# Editing a nanobody against fosmidomycin resistance protein

The target is the fosmidomycin resistance protein from Bacillales.

Target sequence: MIKNLYETHLQVKDLKTSISFFEKLGLERALVISERKMAFFYIGKGRQLLGIREVPTGVEVSKRHFAFGVDLSDLMKAMEWLTERGIQPLNSVGKEAVEPVVHTWMPAAAVYFNDPDGNELEFICLLEDEPQDIGYVPYLSEWNELNNSNK

Starting nanobody, numbered sequentially along the chain: EVQLLESGGGEVQPGGSLRLSCAASGFTFGDYSMSWYRQAPGKQREWVSTINSKGITRYAESVKGRFTISRDNAKNTLYLQMSSLRAEDTAVYYCARMIPGPPSTSNSDDLYVWGQGTLVTVKP

Structure prediction before any mutation:
Amino acid sequence: MIKNLYETHLQVKDLKTSISFFEKLGLERALVISERKMAFFYIGKGRQLLGIREVPTGVEVSKRHFAFGVDLSDLMKAMEWLTERGIQPLNSVGKEAVEPVVHTWMPAAAVYFNDPDGNELEFICLLEDEPQDIGYVPYLSEWNELNNSNK
Amino acid sequence: EVQLLESGGGEVQPGGSLRLSCAASGFTFGDYSMSWYRQAPGKQREWVSTINSKGITRYAESVKGRFTISRDNAKNTLYLQMSSLRAEDTAVYYCARMIPGPPSTSNSDDLYVWGQGTLVTVKP
């Protein structure tokens, strides 16, 4: 029955600011509904939708988390790519954001950052290696040494 | 029940040394990687060091060369030998064991079973 995730939403404090932010990430604007304080962006070639909605005045944003799938070669450049756009990669799993971290059970490499309202965003790439339970979250370089994977 | 109990914290002068211990129970200690984390006031928990079940060690750059992680599997005890202590090492130090399997998250609080912590204060 279910094929994929087609649509999901984030709450934002200021619609105009967040539209600018997501367009800076390279998302294509699909629709803006100013009367409802909503906007939608296409994600990837499947034309799935990310929606954003401005919360009412005086209401705090309920923070969400999303991960965007990216190619490994792009993920390896993502920290510089984000910094060039004025977006600071977040420390994650207690480690400094000097390179992607690997969730070894998937396995997947990840980089984390925030939108303007503290919604935690992520670039993620599934890795071709076998899943492992090593009991910690390594940097990608350590993961590659453990698996003799240079690709 | 998995339990981790840290000890050995205290006050020390800059340049001094301390040895932290973590007594583990409720699981087969030798089968798990073990980690130390620390949390300074107003900051998020920060990874310090990890030792895997085979004794291979890793360190955060900020402590490399000054801290040594070790384990005694016969005593179910994890250690952190701290030397050349600095004011920025002042923190509550936590012993941690990863929870097997999912989830994936950026938040270390959700990834580990934690001890109660032991306070290390490096006097100015």

Every structure and binding outcome described here is computed rather than measured.

## Mutant 1: L111->F

L111, in the nanobody's CDR3 loop, rests against target V93, and the edit replaces it with phenylalanine. By the model's reckoning, this mutant is a far weaker binder than the starting design, which remains the baseline.

No reliable binding arrangement emerges. Both side chains are hydrophobic, so the likely problem is shape: a broad, rigid ring may not fit where leucine does.

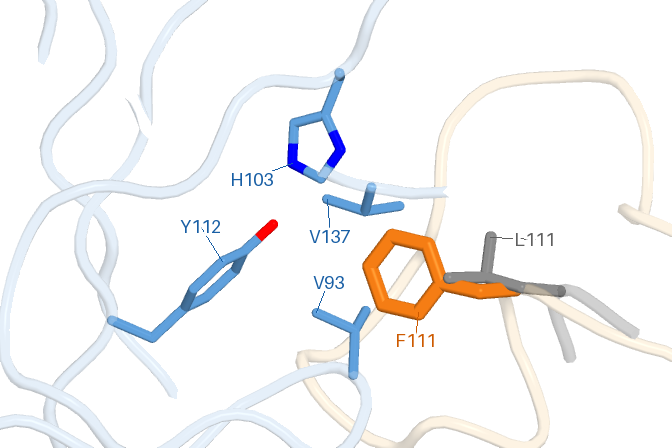
The L111->F site, with the old side chain in gray, the new one in orange, and target V93, H103, Y112 and V137 in blue. These views use one predicted model apiece and draw its polar contacts as dashes; a bond that most other predictions lack is treated as absent in the text.

## Mutant 2: P100->R

P100, also in CDR3, makes no consistent contact with the target. Changing it to arginine lowers predicted affinity relative to the baseline, and the edit is dropped.

The mutant cannot be placed on the target with confidence, and no lost contact at this position explains why. Proline restricts the backbone, so it may help shape the loop.

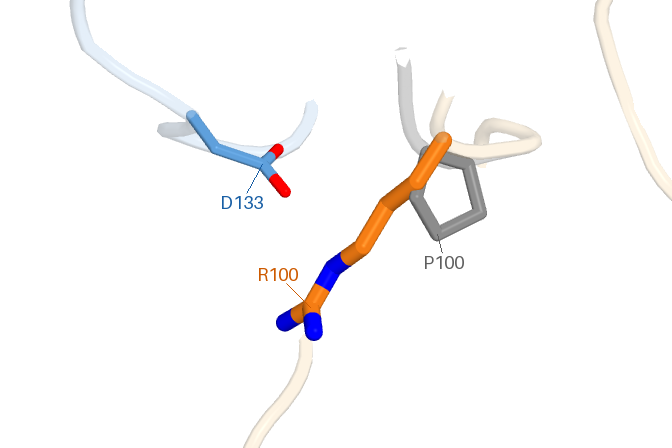
P100->R laid onto the earlier design's pose, with target D133.

## Mutant 3: S106->R

This edit puts arginine in place of CDR3 residue S106. The serine lies against target S92 and Y112, hydrogen-bonds to E120, and shares a backbone-to-backbone hydrogen bond with V93. The edit is predicted to weaken binding, so serine stays.

The modelled complex becomes uncertain. Arginine could in principle pair with target E120, but it is probably too long for this closely surrounded position.

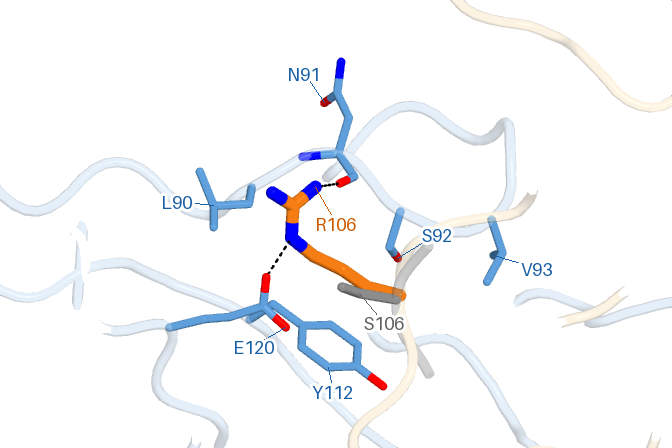
S106->R among target residues including S92, V93, Y112 and E120.

## Mutant 4: M98->L

M98 in CDR3 lies across target G135 and Y136, and here becomes leucine. The model rates the mutant a weaker binder than the baseline, and methionine is retained.

There is no dependable pose from which to read new contacts. A slender, flexible methionine may follow this target loop more closely than a branched leucine can.

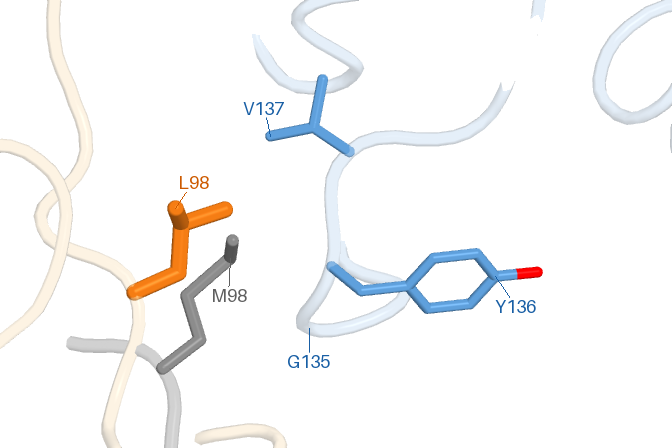
M98->L beside target G135, Y136 and V137.

## Mutant 5: N52->D

N52 in CDR2 has no stable contact with the target, and aspartate gives it a negative charge with little change in shape. The edit raises computed affinity, and this mutant becomes the baseline.

D52 has no stable target contact either, so direct contacts do not explain the gain. Longer-range electrostatics or an effect on CDR2 conformation may contribute.

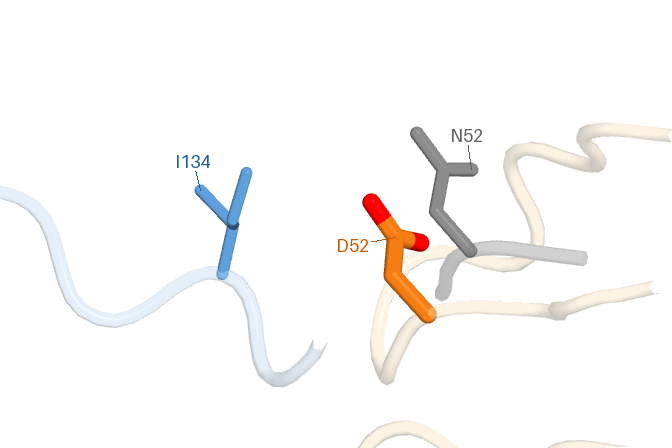
N52->D shown with target I134.

## Mutant 6: P103->Y

In the new baseline, CDR3 residue P103 sits against target H103 and W105. Replacing it with tyrosine is predicted to strengthen binding, and the edit is carried forward alongside N52->D.

The nanobody's Y103 makes a backbone hydrogen bond to target W105 in place of the earlier packing. Removing the proline ring frees the backbone and restores an amide hydrogen, which may let the loop adopt a better bonding geometry.

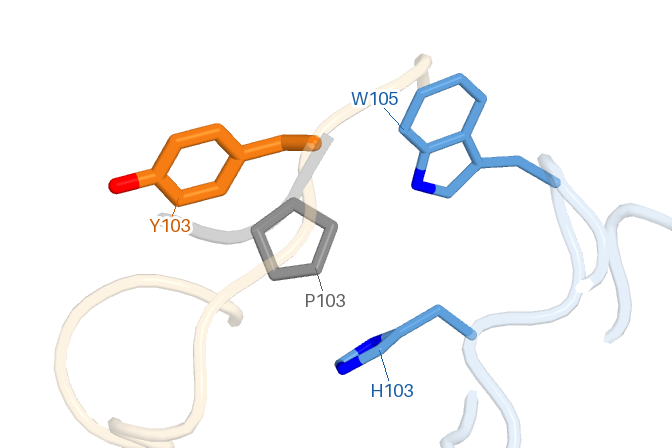
P103->Y next to target H103 and W105.

## Mutant 7: P102->L

The neighboring CDR3 proline, P102, leans on target W105 and is changed to leucine. In the model, the result is a weaker binder than the baseline, so the edit is discarded.

L102 only grazes the tryptophan. Proline rings often fit well against aromatic faces, and a more mobile leucine apparently cannot reproduce that fit.

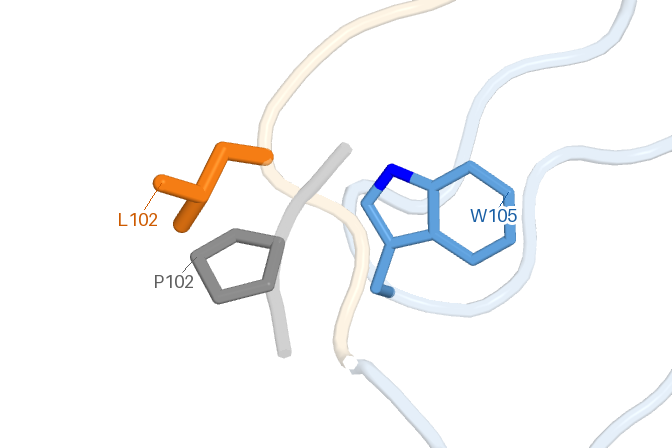
P102->L with target W105.

## Mutant 8: P102->F

The same proline, still resting on target W105, now becomes phenylalanine. Compared with the baseline, this edit lowers predicted affinity, and P102 is kept.

F102 forms a backbone hydrogen bond to target W105, but the packing is gone. Since both an aliphatic and an aromatic replacement fall short, proline's compact, rigid ring probably matters more here than hydrophobic bulk.

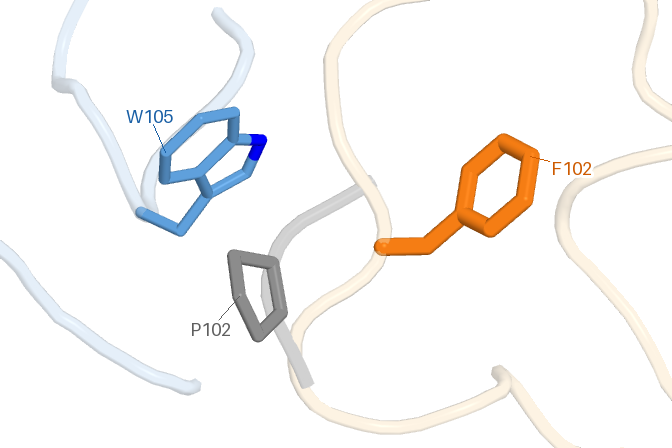
P102->F with target W105.

## Mutant 9: S106->N

In the current baseline, CDR3 residue S106 pairs its backbone with target V93, touches target Y112 and hydrogen-bonds to target E120. An edit to asparagine is predicted to weaken binding greatly, and the baseline stands.

The prediction settles on no convincing complex. Asparagine is polar like serine, but its larger amide may crowd the site. Together with the arginine result, this suggests limited room.

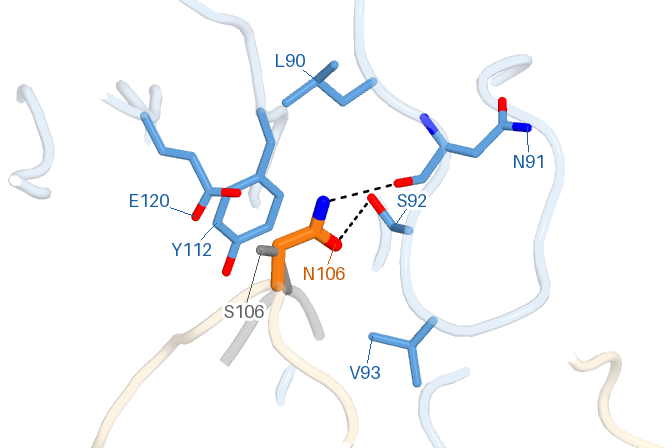
S106->N among target residues including S92, V93, Y112 and E120.

## Mutant 10: S108->P

S108 in CDR3 contacts target V93, and the edit substitutes proline. By the model's estimate, the mutant binds about as well as the baseline, which keeps its serine.

P108 preserves the contact with target V93. The position seems to accept another compact residue and to have no strong need for a hydroxyl group.

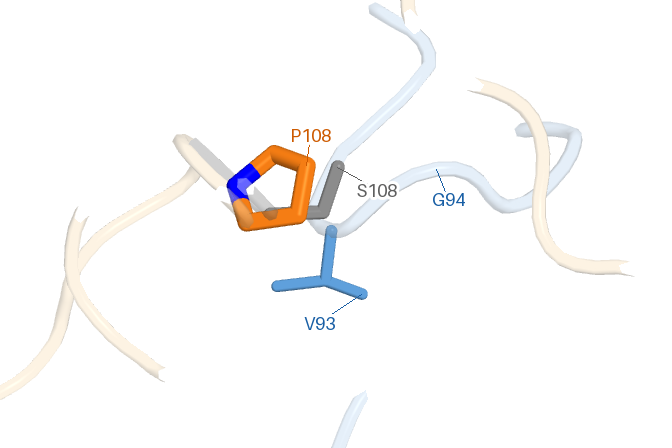
S108->P near target V93 and G94.

## Mutant 11: Y112->N

The nanobody's own Y112, in CDR3, only brushes target G135, Y136 and V137. Exchanging it for asparagine sharply lowers modelled affinity relative to the baseline, so tyrosine remains.

The mutant has no trustworthy pose, and such light contacts hardly account for so large a loss. The aromatic ring may instead support CDR3 and position its neighbors.

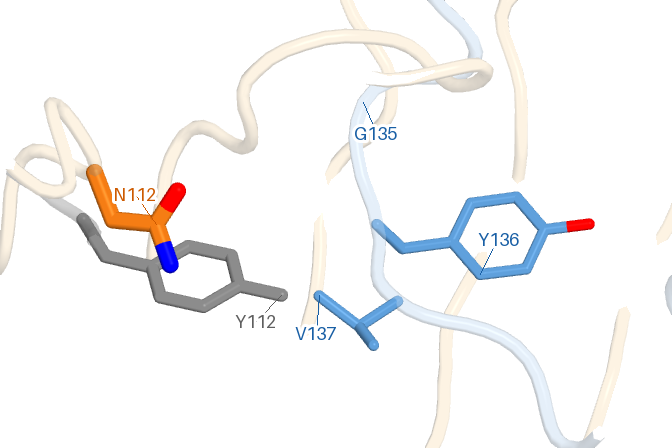
Nanobody Y112->N laid onto the earlier design's pose, with target G135, Y136 and V137.

## Mutant 12: S106->T

Threonine adds a methyl group to CDR3 residue S106, whose target partners are the V93 backbone, Y112 and E120. The edit is predicted to strengthen binding, and it joins N52->D and P103->Y in the baseline.

T106 keeps the backbone bond with target V93 and the packing against target Y112, but gives up the hydrogen bond to E120. Meanwhile, nanobody Y103 gains a hydrogen bond to target H103 and settles against both H103 and W105. The small, branched threonine may steady the loop in a shape that improves contacts several residues away.

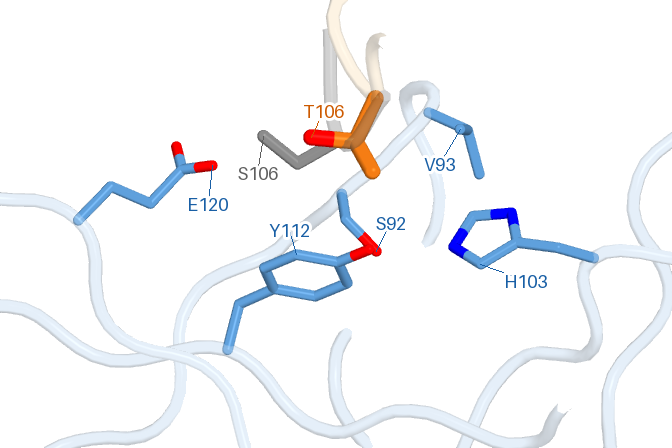
S106->T with target S92, V93, H103, Y112 and E120.

## Mutant 13: S108->M

CDR3 residue S108, which touches target V93, is lengthened to methionine. The model judges this mutant a much weaker binder than the baseline, and it is set aside.

M108 still contacts target V93, but nanobody T106 loses its backbone bond to that residue, and nanobody Y103 loses both its hydrogen bond and its packing with target H103. Since proline is tolerated here, the longer side chain probably displaces the loop.

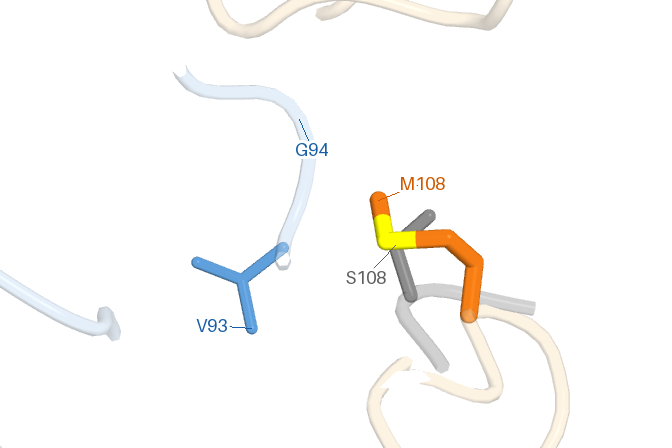
S108->M near target V93 and G94.

## Mutant 14: T106->A

T106 in CDR3 bonds through its backbone to target V93 and rests on target Y112. Trimming it to alanine drops predicted affinity far below the baseline, so threonine is retained.

A106 keeps both contacts and also touches target S92. Elsewhere, nanobody Y103 loses its hydrogen bond to target H103, and CDR2 residue R58 trades its salt bridge with target E145 for a hydrogen bond and packing with target Y136. Framework W47 gains contact with target G94. The new contacts apparently do not repay the losses, suggesting that a small hydroxyl-bearing side chain at 106 helps organize the wider interface.

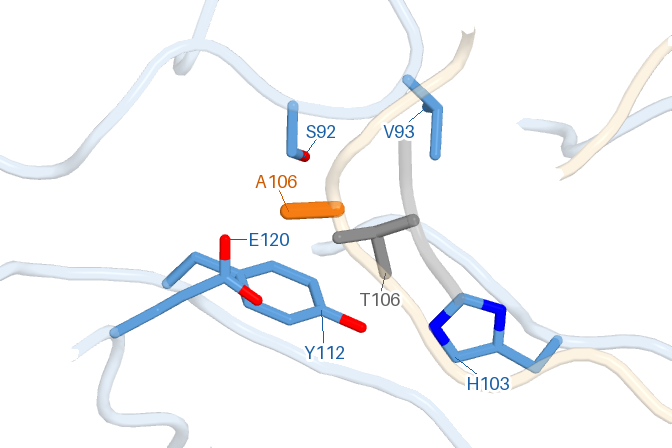
T106->A with target S92, V93, H103, Y112 and E120.

## Mutant 15: L111->I

CDR3 residue L111, lying against target V93, becomes its isomer isoleucine. The edit is predicted to weaken binding severely and is not adopted.

I111 still meets target V93, but the nanobody shifts. Its S33 loses contact with target G135 and the I134 backbone, and its Y37 loses a hydrogen bond to the target V93 backbone. Instead, nanobody S33 bonds to target D133, nanobody S35 bonds to the target G135 backbone, and nanobody W47 meets target Y136. Branching closer to the backbone may force this rearrangement. As with phenylalanine, hydrophobicity seems no substitute for leucine's shape.

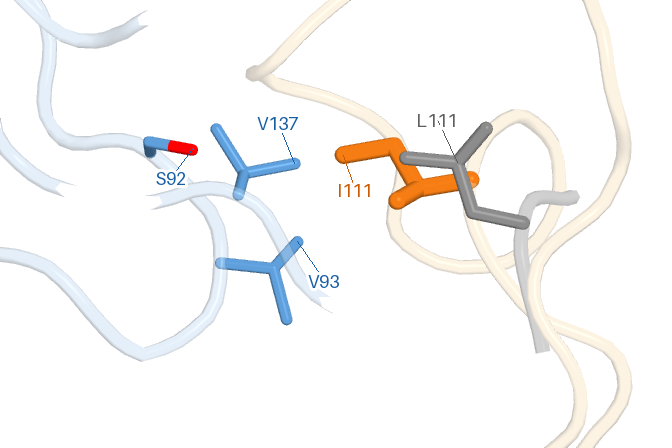
L111->I beside target S92, V93 and V137.

## Mutant 16: S33->M

S33 in CDR1 hydrogen-bonds to the backbone of target I134 and sits against G135. With methionine there, the model ranks the nanobody a far weaker binder than the baseline, and serine stays.

No well-defined complex is predicted. Methionine lacks the hydroxyl and is probably too bulky to lie so near the target's main chain.

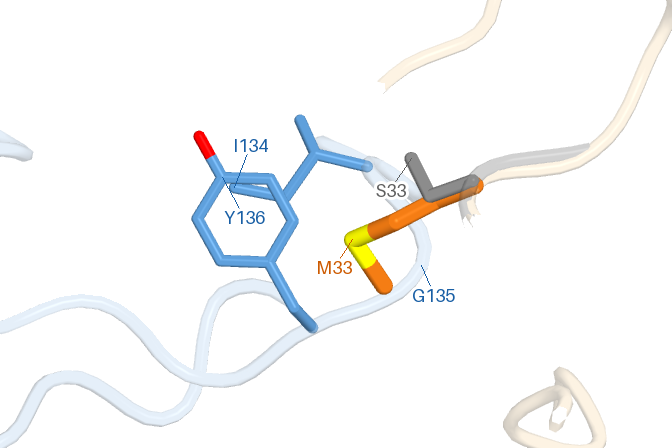
S33->M laid onto the earlier design's pose, with target I134, G135 and Y136.

## The resulting design and what the target favors

The best design combines N52->D, P103->Y and S106->T. It is predicted to bind far better than the starting nanobody, and its interface is modelled with confidence.

Final sequence: EVQLLESGGGEVQPGGSLRLSCAASGFTFGDYSMSWYRQAPGKQREWVSTIDSKGITRYAESVKGRFTISRDNAKNTLYLQMSSLRAEDTAVYYCARMIPGPYSTTNSDDLYVWGQGTLVTVKP

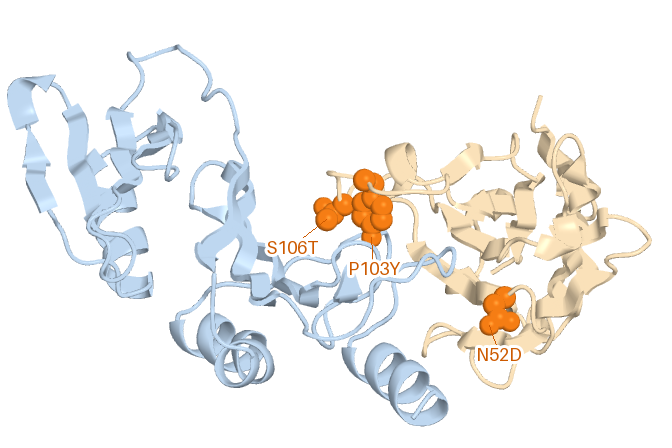
The whole final complex, with the target in pale blue, the nanobody in pale orange, and side chains that differ from the start as orange spheres.

The predictions favor a binder that engages three target patches. Around target V93, nanobody Y37, W47 and T106 hydrogen-bond to the target backbone, while S108 and L111 supply packing. Among the residues tried, the preference is for a small hydroxyl-bearing residue at 106, ideally threonine, a compact one at 108, and leucine at 111.

At target H103 and W105, the predictions favor proline at nanobody position 102 and tyrosine at 103. Along target I134 to Y136, they favor a small hydrogen-bonding serine at 33 and a flexible methionine at 98. Nanobody T50 also contacts target Y136, and R58 reaches E142 and E145 in a target helix, although these two positions, like 37 and 47, are untested. Aspartate at nanobody position 52 is preferred despite having no steady contact.

The predictions argue against bulky replacements at nanobody positions 33, 106 and 108, alanine at 106, and reshaped hydrophobic side chains at 98, 102 and 111. They also favor keeping the nanobody's P100 and Y112, which touch the target little but may hold CDR3 in shape.